# Varying a nanobody against a FAM136A-like protein

The target was Protein FAM136A-like, from Mesangiospermae.

Target sequence: MDHFAAAEEQLASQRLRQKLEEVNAAAQTNLAPVQDHVNYTLQKAYFKCAYECFDRSRRQDEITNCVENCSIPLSNVQQTFENEMAQFQVSYPVFM

Starting nanobody, numbered sequentially along its chain: EVQLVESGGGVVQPGGSLRLSCAASGFPLLLHIAYWYRQAAGIERELIASILNKVNIKYVDSVKGRFTISRDNSENTMYLQMNSLRAEDTGLYYCASRDIFDSFRPNGPIYWGQGTLVTVSS

Here is the predicted structure of the unmutated complex.
Amino acid sequence: MDHFAAAEEQLASQRLRQKLEEVNAAAQTNLAPVQDHVNYTLQKAYFKCAYECFDRSRRQDEITNCVENCSIPLSNVQQTFENEMAQFQVSYPVFM
Amino acid sequence: EVQLVESGGGVVQPGGSLRLSCAASGFPLLLHIAYWYRQAAGIERELIASILNKVNIKYVDSVKGRFTISRDNSENTMYLQMNSLRAEDTGLYYCASRDIFDSFRPNGPIYWGQGTLVTVSS
């Protein structure tokens, strides 16, 4: 009795884990086109911002600070995306 | 060739300090999200700090206030200043990174260093 109940529980747990992996993979596949468009747009905006940081009237440390600040909008978008994914308990890196 | 090389690990007494370095080559580190991970014996690898830019720096609660991540873009190097070290901070510390524009994919870091050992013992 206990041996058979444990075996059935182990099989059910394996099936549940497999189903959760399938759901997670499907979610990532469905989000990929949106992620690609967002990445393209943010990358283009970042390098346009960084290009405009170069000004011969600026010191090198001012240019470096300016370029680093070009990633701040990226941070806001990433935080919003992480919050939305966590709300639905989708597996996603916490420290993006 | 893309490379991350950690240094600065060692043996230190509780309450002591260490500064870890992560030198990146083959890519500008400022175009990556940079991370510090650690792994203690018998425990899975743990993300402890990350830096995207000067306003997006994150820490796990157990190190907050004691550890400071920073980046020197002119040296293409990331640092972890570890203060008030405790026995539970003992472990292998890894530098890791990924492209800042791949951050919306559910992937962890792409590039990894080989790790530097930190031992906190009386």

Every structure and binding outcome here was computed, not measured.

## Step 1: Phe104Tyr

In the binder's CDR3 loop, Phe104 lay against target Gln35, Val38, Leu42, Val77, Gln78 and Phe81. With tyrosine there, the model found binding about as likely as before. The new ring touched target Leu74, Val77 and Phe81, apparently trading one set of largely nonpolar contacts for another. The starting design remained the running best.

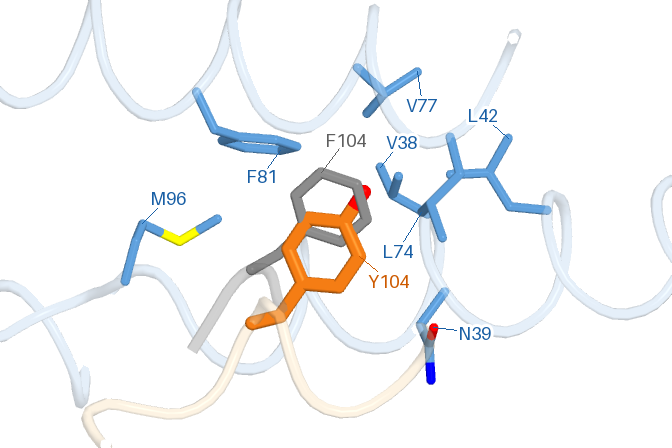
Phe104Tyr, with the old side chain gray, the new one orange, and target residues including Leu74, Val77 and Phe81 blue. These views use one predicted model apiece and draw its polar contacts as dashes; the text follows the consensus of the predictions, so the two can differ.

## Step 2: Tyr59His

Binder Tyr59, in CDR2, had no lasting contact with the target. Histidine left the predicted chance of binding essentially unchanged and was not kept. It found no partner either, which suggested that this position lay outside the interface.

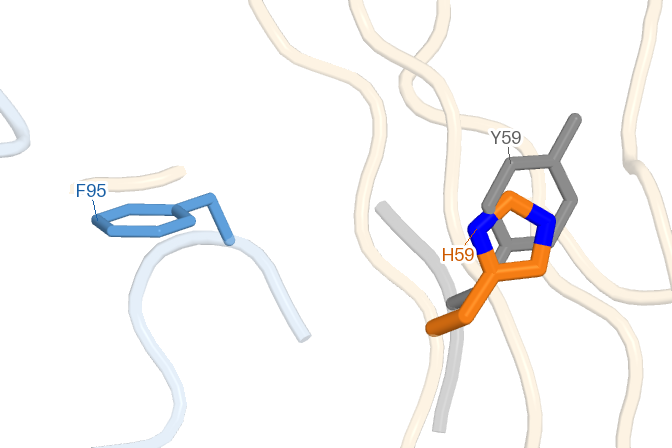
Tyr59His, shown with target Phe95.

## Step 3: Arg105Lys

Arg105 in CDR3 formed a salt bridge with target Asp36. The lysine variant was no more or less likely to bind, by the model, and was set aside. Although still positive, lysine lost the bridge and only grazed target Tyr92 and Val94, so the bridge seemed dispensable.

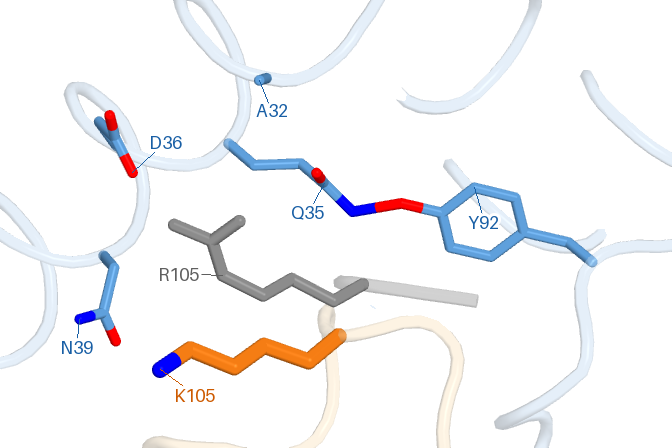
Arg105Lys, with target Gln35, Asp36, Asn39 and Tyr92.

## Step 4: Phe101Gln + Asn107Leu

In CDR3, Phe101 rested against target Gln43, Tyr46, Phe47 and Leu74, while Asn107 had no regular partner. The model rated the pair about as likely to bind as the running best, which stayed in place.

Gln101 still touched target Phe47 and made a backbone hydrogen bond to Gln43, and binder Leu107 brushed target Met96. These sparser contacts did not explain why the prediction held.

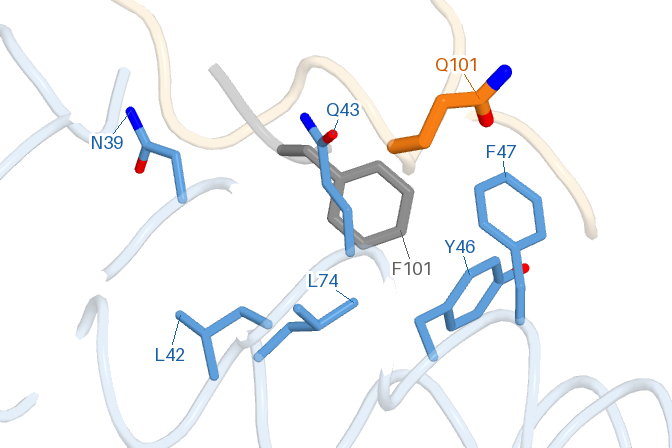
Phe101Gln, with target Gln43, Tyr46, Phe47 and Leu74.

## Step 5: Asn53His

Asn53 in CDR2 touched target Glu68 and hydrogen-bonded to Ser75 and to both the side chain and backbone of Ser71. Histidine made binding less likely in the model and was rejected.

The variant could not be placed reliably on the target. A small amide can donate and accept hydrogen bonds in a tight space, and the bulkier ring probably could not match that geometry.

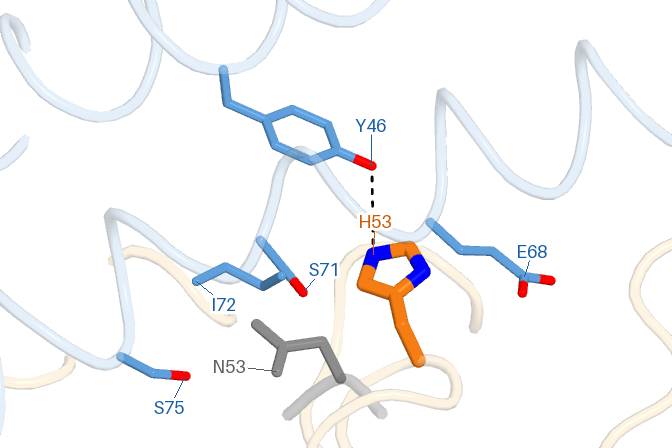
Asn53His, with target Glu68, Ser71 and Ser75.

## Step 6: Arg105Ser + Asn107Met

These CDR3 mutations replaced Arg105, the partner of target Asp36, and the unengaged Asn107. The modelled likelihood of binding stayed level, and neither was retained. Neither new side chain settled against the target, again suggesting that the salt bridge added little.

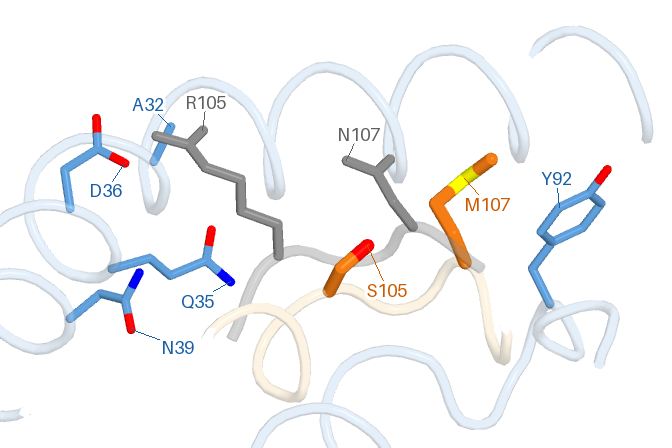
Arg105Ser + Asn107Met, with target Gln35, Asp36 and Asn39.

## Step 7: Asp102Ile

Binder Asp102, in CDR3, made only glancing contact with target Asn39. By the model, isoleucine left the design about equally likely to bind, so aspartate stayed.

Ile102 reached target Val38, Leu42, Leu74, Val77 and Gln78. However, binder Phe104 lost target Leu42 and Val77, and binder Phe101 lost target Tyr46. The loop seemed to have redistributed its hydrophobic contacts without a net benefit.

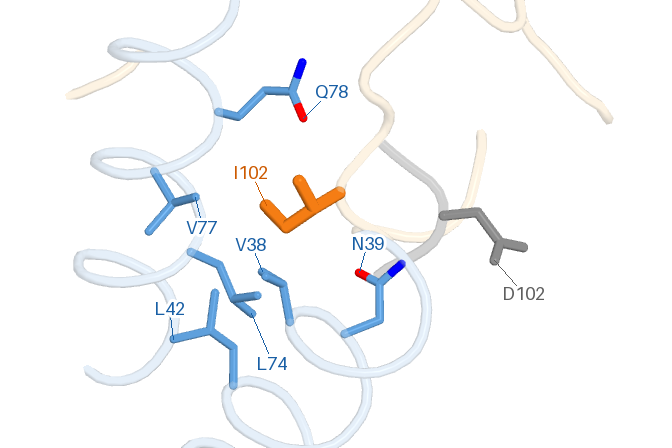
Asp102Ile, with the old binder laid onto the new pose beside target Val38, Leu42, Leu74 and Val77.

## Step 8: Asn53His + Tyr59Phe

In CDR2, Asn53 bonded to target Ser71 and Ser75, whereas Tyr59 had no stable contact. Changing both gave a design that the model judged less likely to bind, and it was dropped. No dependable arrangement of the complex emerged. His53 was the probable cause, since it had done the same alone.

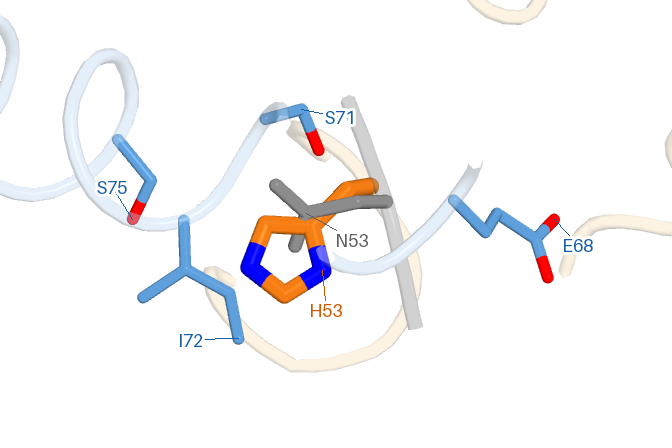
Asn53His, with target Glu68, Ser71, Ile72 and Ser75.

## Step 9: Lys54Arg + Tyr59Leu

Lys54 in CDR2 hydrogen-bonded to target Asn65 and, through its backbone, to Glu68, while binder Tyr59 stood clear. Predicted binding was about as likely after both mutations, and the running best was unchanged.

Arg54 kept the backbone bond and exchanged target Asn65 for Asn69, plausibly an even swap. Binder Leu59 remained unengaged.

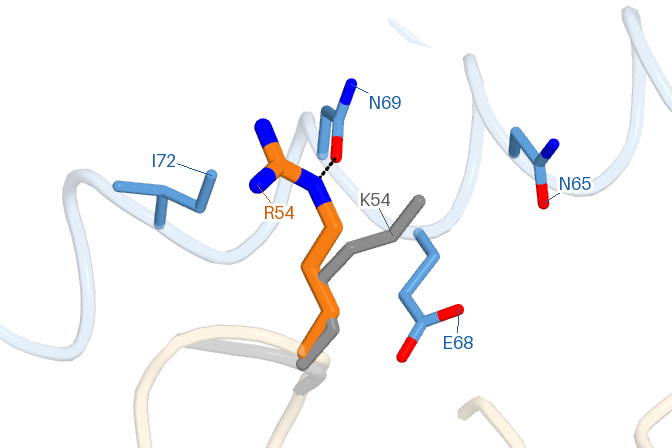
Lys54Arg, with target Asn65, Glu68, Asn69 and Ile72.

## Step 10: Leu31Phe + Leu52Asp

Leu31 in CDR1 leaned on target Tyr46, and Leu52 in CDR2 on target Ser75. Together these mutations lowered the computed likelihood of binding and were discarded.

The modelled complex was too uncertain to read contacts from. Burying a charged aspartate in place of leucine may have been costly, but this step alone could not separate the two mutations.

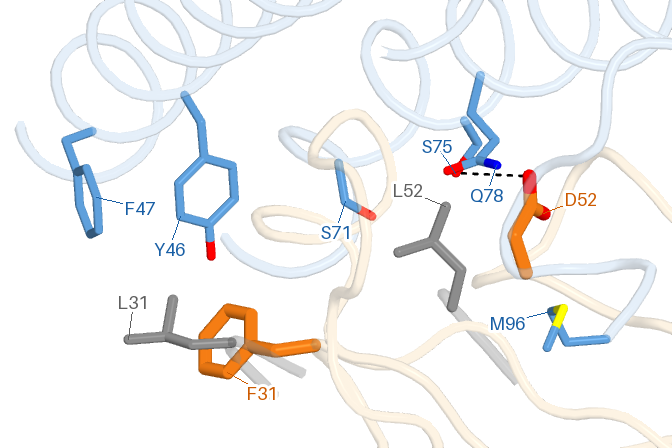
Leu31Phe + Leu52Asp, with target Tyr46, Phe47, Ser75 and Gln78.

## Step 11: Leu31Phe + Ser50Arg

Binder Leu31, beside target Tyr46, was now changed along with CDR2's Ser50, which had no consistent contact. The model saw no real shift in the chance of binding, and the pair was not kept.

Phe31 still met target Tyr46, and binder Arg50 formed a salt bridge with target Glu82. That phenylalanine was tolerated here pointed toward Asp52 as the problem in the previous step.

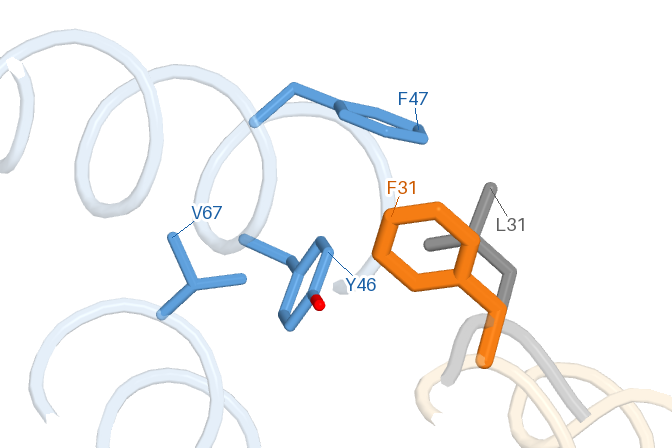
Leu31Phe, with target Tyr46, Phe47 and Val67.

## Step 12: Leu52Met

Leu52 in CDR2 contacted only target Ser75. With methionine, the design was more likely to bind, by the model, and became the running best.

Met52 spanned target Leu74, Ser75 and Gln78. Its longer, unbranched side chain probably followed the helix surface better while remaining nonpolar. Elsewhere, binder Phe104 gained contact with target Asn39, although binder Lys54 lost its hydrogen bonds to target Asn65 and Glu68.

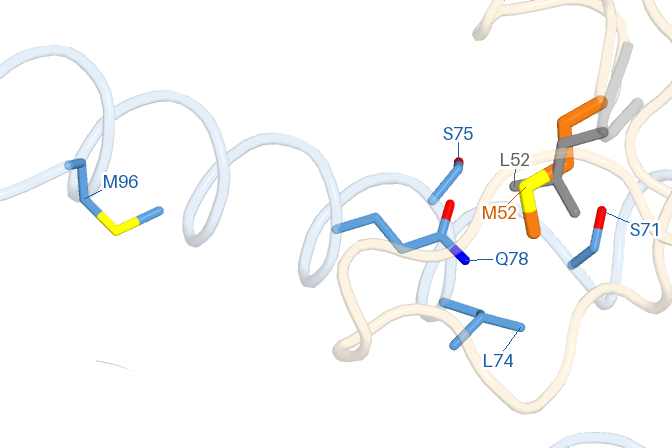
Leu52Met, with target Leu74, Ser75 and Gln78.

## Step 13: Ile33Leu + Pro106Gln

In the Met52 design, CDR1's Ile33 skimmed target Gln78, and CDR3's Pro106 skimmed target Gln28. Replacing both left binding about as likely in the model, so neither change was carried forward. Neither new residue held a contact, consistent with both positions being peripheral.

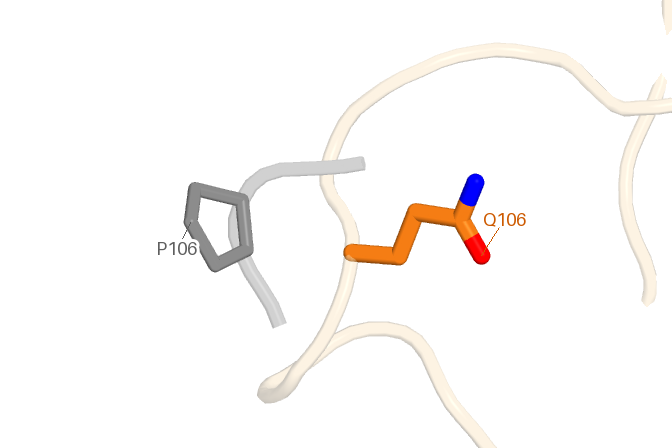
Pro106Gln, with the old binder laid onto the new pose and no target residue near enough to draw.

## Step 14: Ser103Leu

Ser103 in CDR3 touched and hydrogen-bonded to target Gln78. Leucine neither raised nor lowered the predicted chance of binding appreciably, and serine stayed. Leu103 met target Leu74 and Val77, but binder Met52 and Ile100 lost their links to target Gln78. The gains and losses may have cancelled.

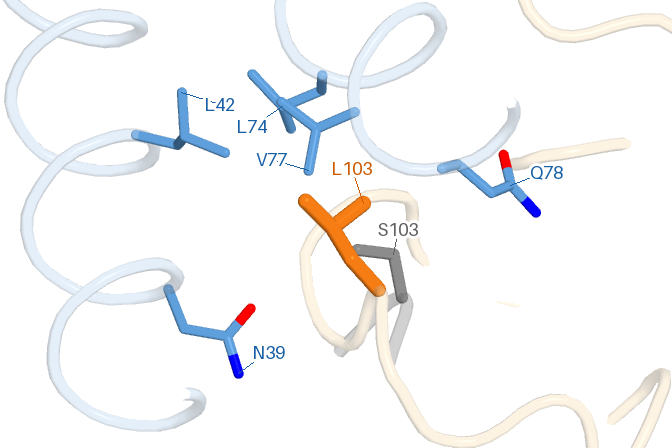
Ser103Leu, with target Leu74, Val77 and Gln78.

## Step 15: Leu30Ile + Ile100Met

Leu30 in CDR1 touched target Val67. Ile100 in CDR3 lay against target Tyr46 and Leu74, with a backbone hydrogen bond to Gln78. The model found the double mutant more likely to bind, and both mutations joined Met52 in the running best.

Ile30 reached target Glu68 as well as Val67, and binder Met100 contacted target Tyr46, Ser71 and Leu74. Binder Lys54 also regained its bond to target Asn65. A fuller fit along the helix was a plausible reason, though neither mutation could be credited alone.

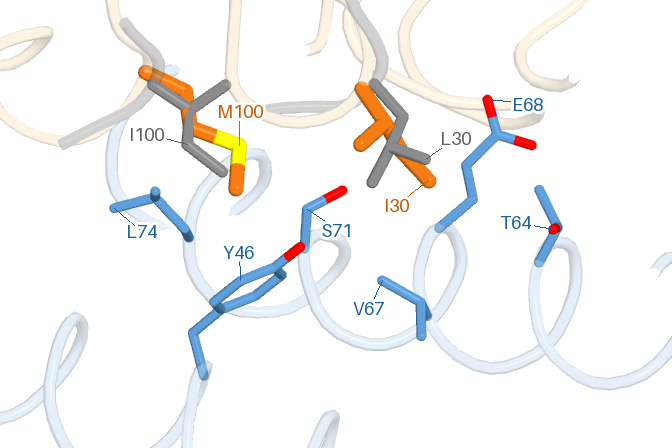
Leu30Ile + Ile100Met, with target Tyr46, Val67, Glu68, Ser71 and Leu74.

## Step 16: Phe101Tyr

Binder Phe101 sat among target Gln43, Tyr46, Phe47 and Leu74, its backbone bonded to Asn39. Adding a hydroxyl made the design less likely to bind, by the model, so phenylalanine stayed.

Tyr101 kept target Gln43 and Phe47 but lost the others, and binder Leu31 parted from target Tyr46. The hydroxyl may have displaced the ring. Yet glutamine had shed similar contacts without penalty in step 4, in a different sequence background, so those losses were not a full explanation.

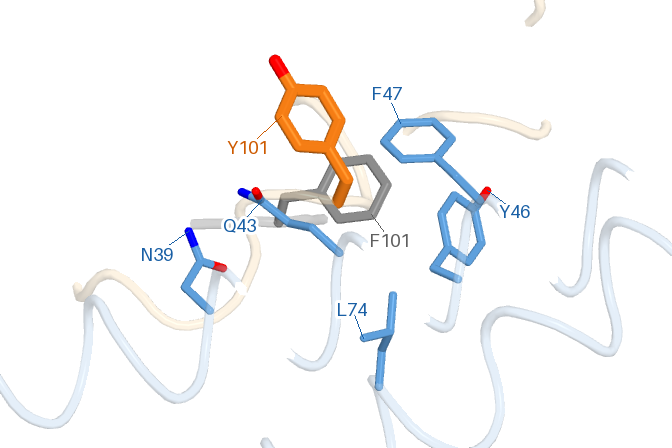
Phe101Tyr, with target Gln43, Tyr46, Phe47 and Leu74.

## Step 17: Met52Ile + Lys58Tyr

In CDR2, Met52 covered target Leu74 and Ser75, while Lys58 made a hydrogen bond to target Gln79 and a salt bridge with Glu82. Binding became far less likely in the model, and the pair was rejected.

Ile52 reached only target Ser75, binder Tyr58 had no lasting partner, and binder Met100 lost target Leu74. Shorter reach and the missing positive charge could both have contributed, in unknown shares.

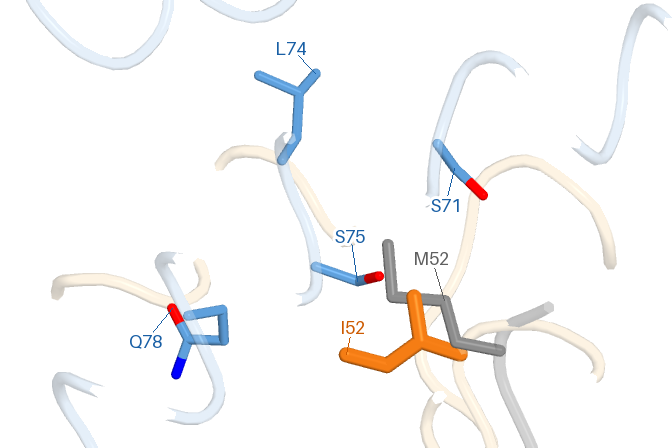
Met52Ile, with target Ser71, Leu74, Ser75 and Gln78.

## Step 18: Ser103Phe

In the running best, binder Ser103 only brushed target Gln78. The phenylalanine variant came out about equally likely to bind in the model and was not adopted.

Its ring lay against target Leu42, Leu74, Val77 and Gln78, but binder Phe104 lost target Val77, and binder Phe101 lost its backbone bond to target Asn39. As with leucine, new contacts seemed to come at the neighbours' expense.

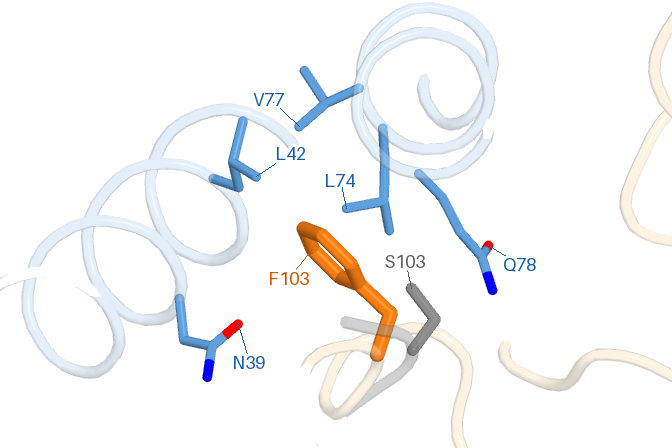
Ser103Phe, with target Leu42, Leu74, Val77 and Gln78.

## Step 19: Arg105Ala

Binder Arg105 still formed its salt bridge with target Asp36. Trimming it to alanine made binding more likely, by the model, and the mutation was kept.

Ala105 itself held no contact. Instead, binder Asp102 and the backbone of Ser103 gained hydrogen bonds to target Asn39, replacing the one from binder Phe101. The loop may have settled differently around alanine. Removing arginine was not a sufficient explanation, since the lysine and serine variants had brought no gain in the starting background.

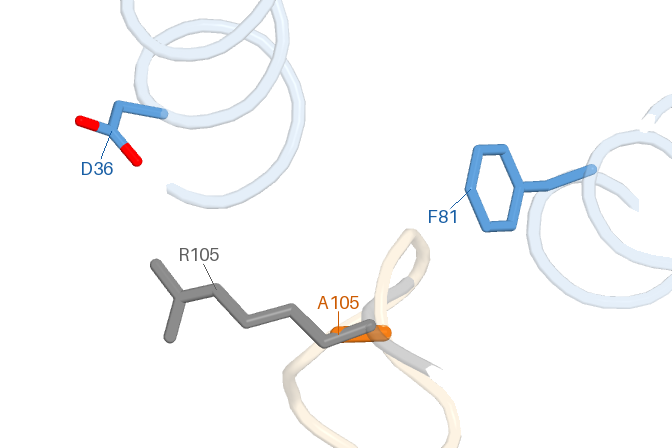
Arg105Ala, with target Asp36 and Phe81.

## The resulting design

The overall best design carried Leu30Ile + Leu52Met + Ile100Met + Arg105Ala. By the model, it was far more likely to bind than the start, and its interface was predicted with moderate confidence.

Final sequence: EVQLVESGGGVVQPGGSLRLSCAASGFPLILHIAYWYRQAAGIERELIASIMNKVNIKYVDSVKGRFTISRDNSENTMYLQMNSLRAEDTGLYYCASRDMFDSFAPNGPIYWGQGTLVTVSS

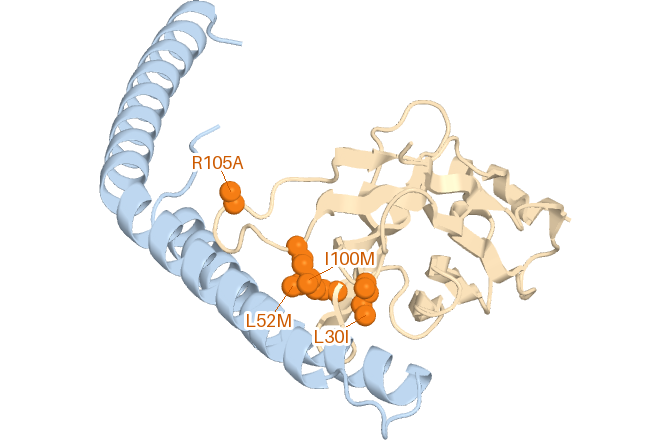
The whole final complex, with the target pale blue, the binder pale orange and the side chains that differ from the start as orange spheres.

## What this target wants from a binder

Along the target helix from Val67 to Ser75, the predictions favored nonpolar side chains with reach: methionine at binder position 52, and Ile30 with Met100 as a pair. Binder Leu31 and Phe101 covered target Tyr46, while an aromatic ring at binder position 104 met target Phe81.

Polar contacts completed the favored interface. Binder Asn53 fitted its small amide to target Ser71 and Ser75. Positive side chains faced the acidic residues, with binder Lys54 and framework Arg71 at target Glu68, and binder Lys58 at target Glu82. At binder position 105, the predictions preferred alanine to a salt-bridging arginine, with the nearby Asp102 and Ser103 bonding to target Asn39.

The predictions disfavored histidine at binder position 53 and tyrosine at 101, as well as the pair containing Leu52Asp and, most strongly, Met52Ile + Lys58Tyr. Extra hydrophobic bulk at 102 or 103 brought no predicted gain, apparently because it took contacts away from other binder residues.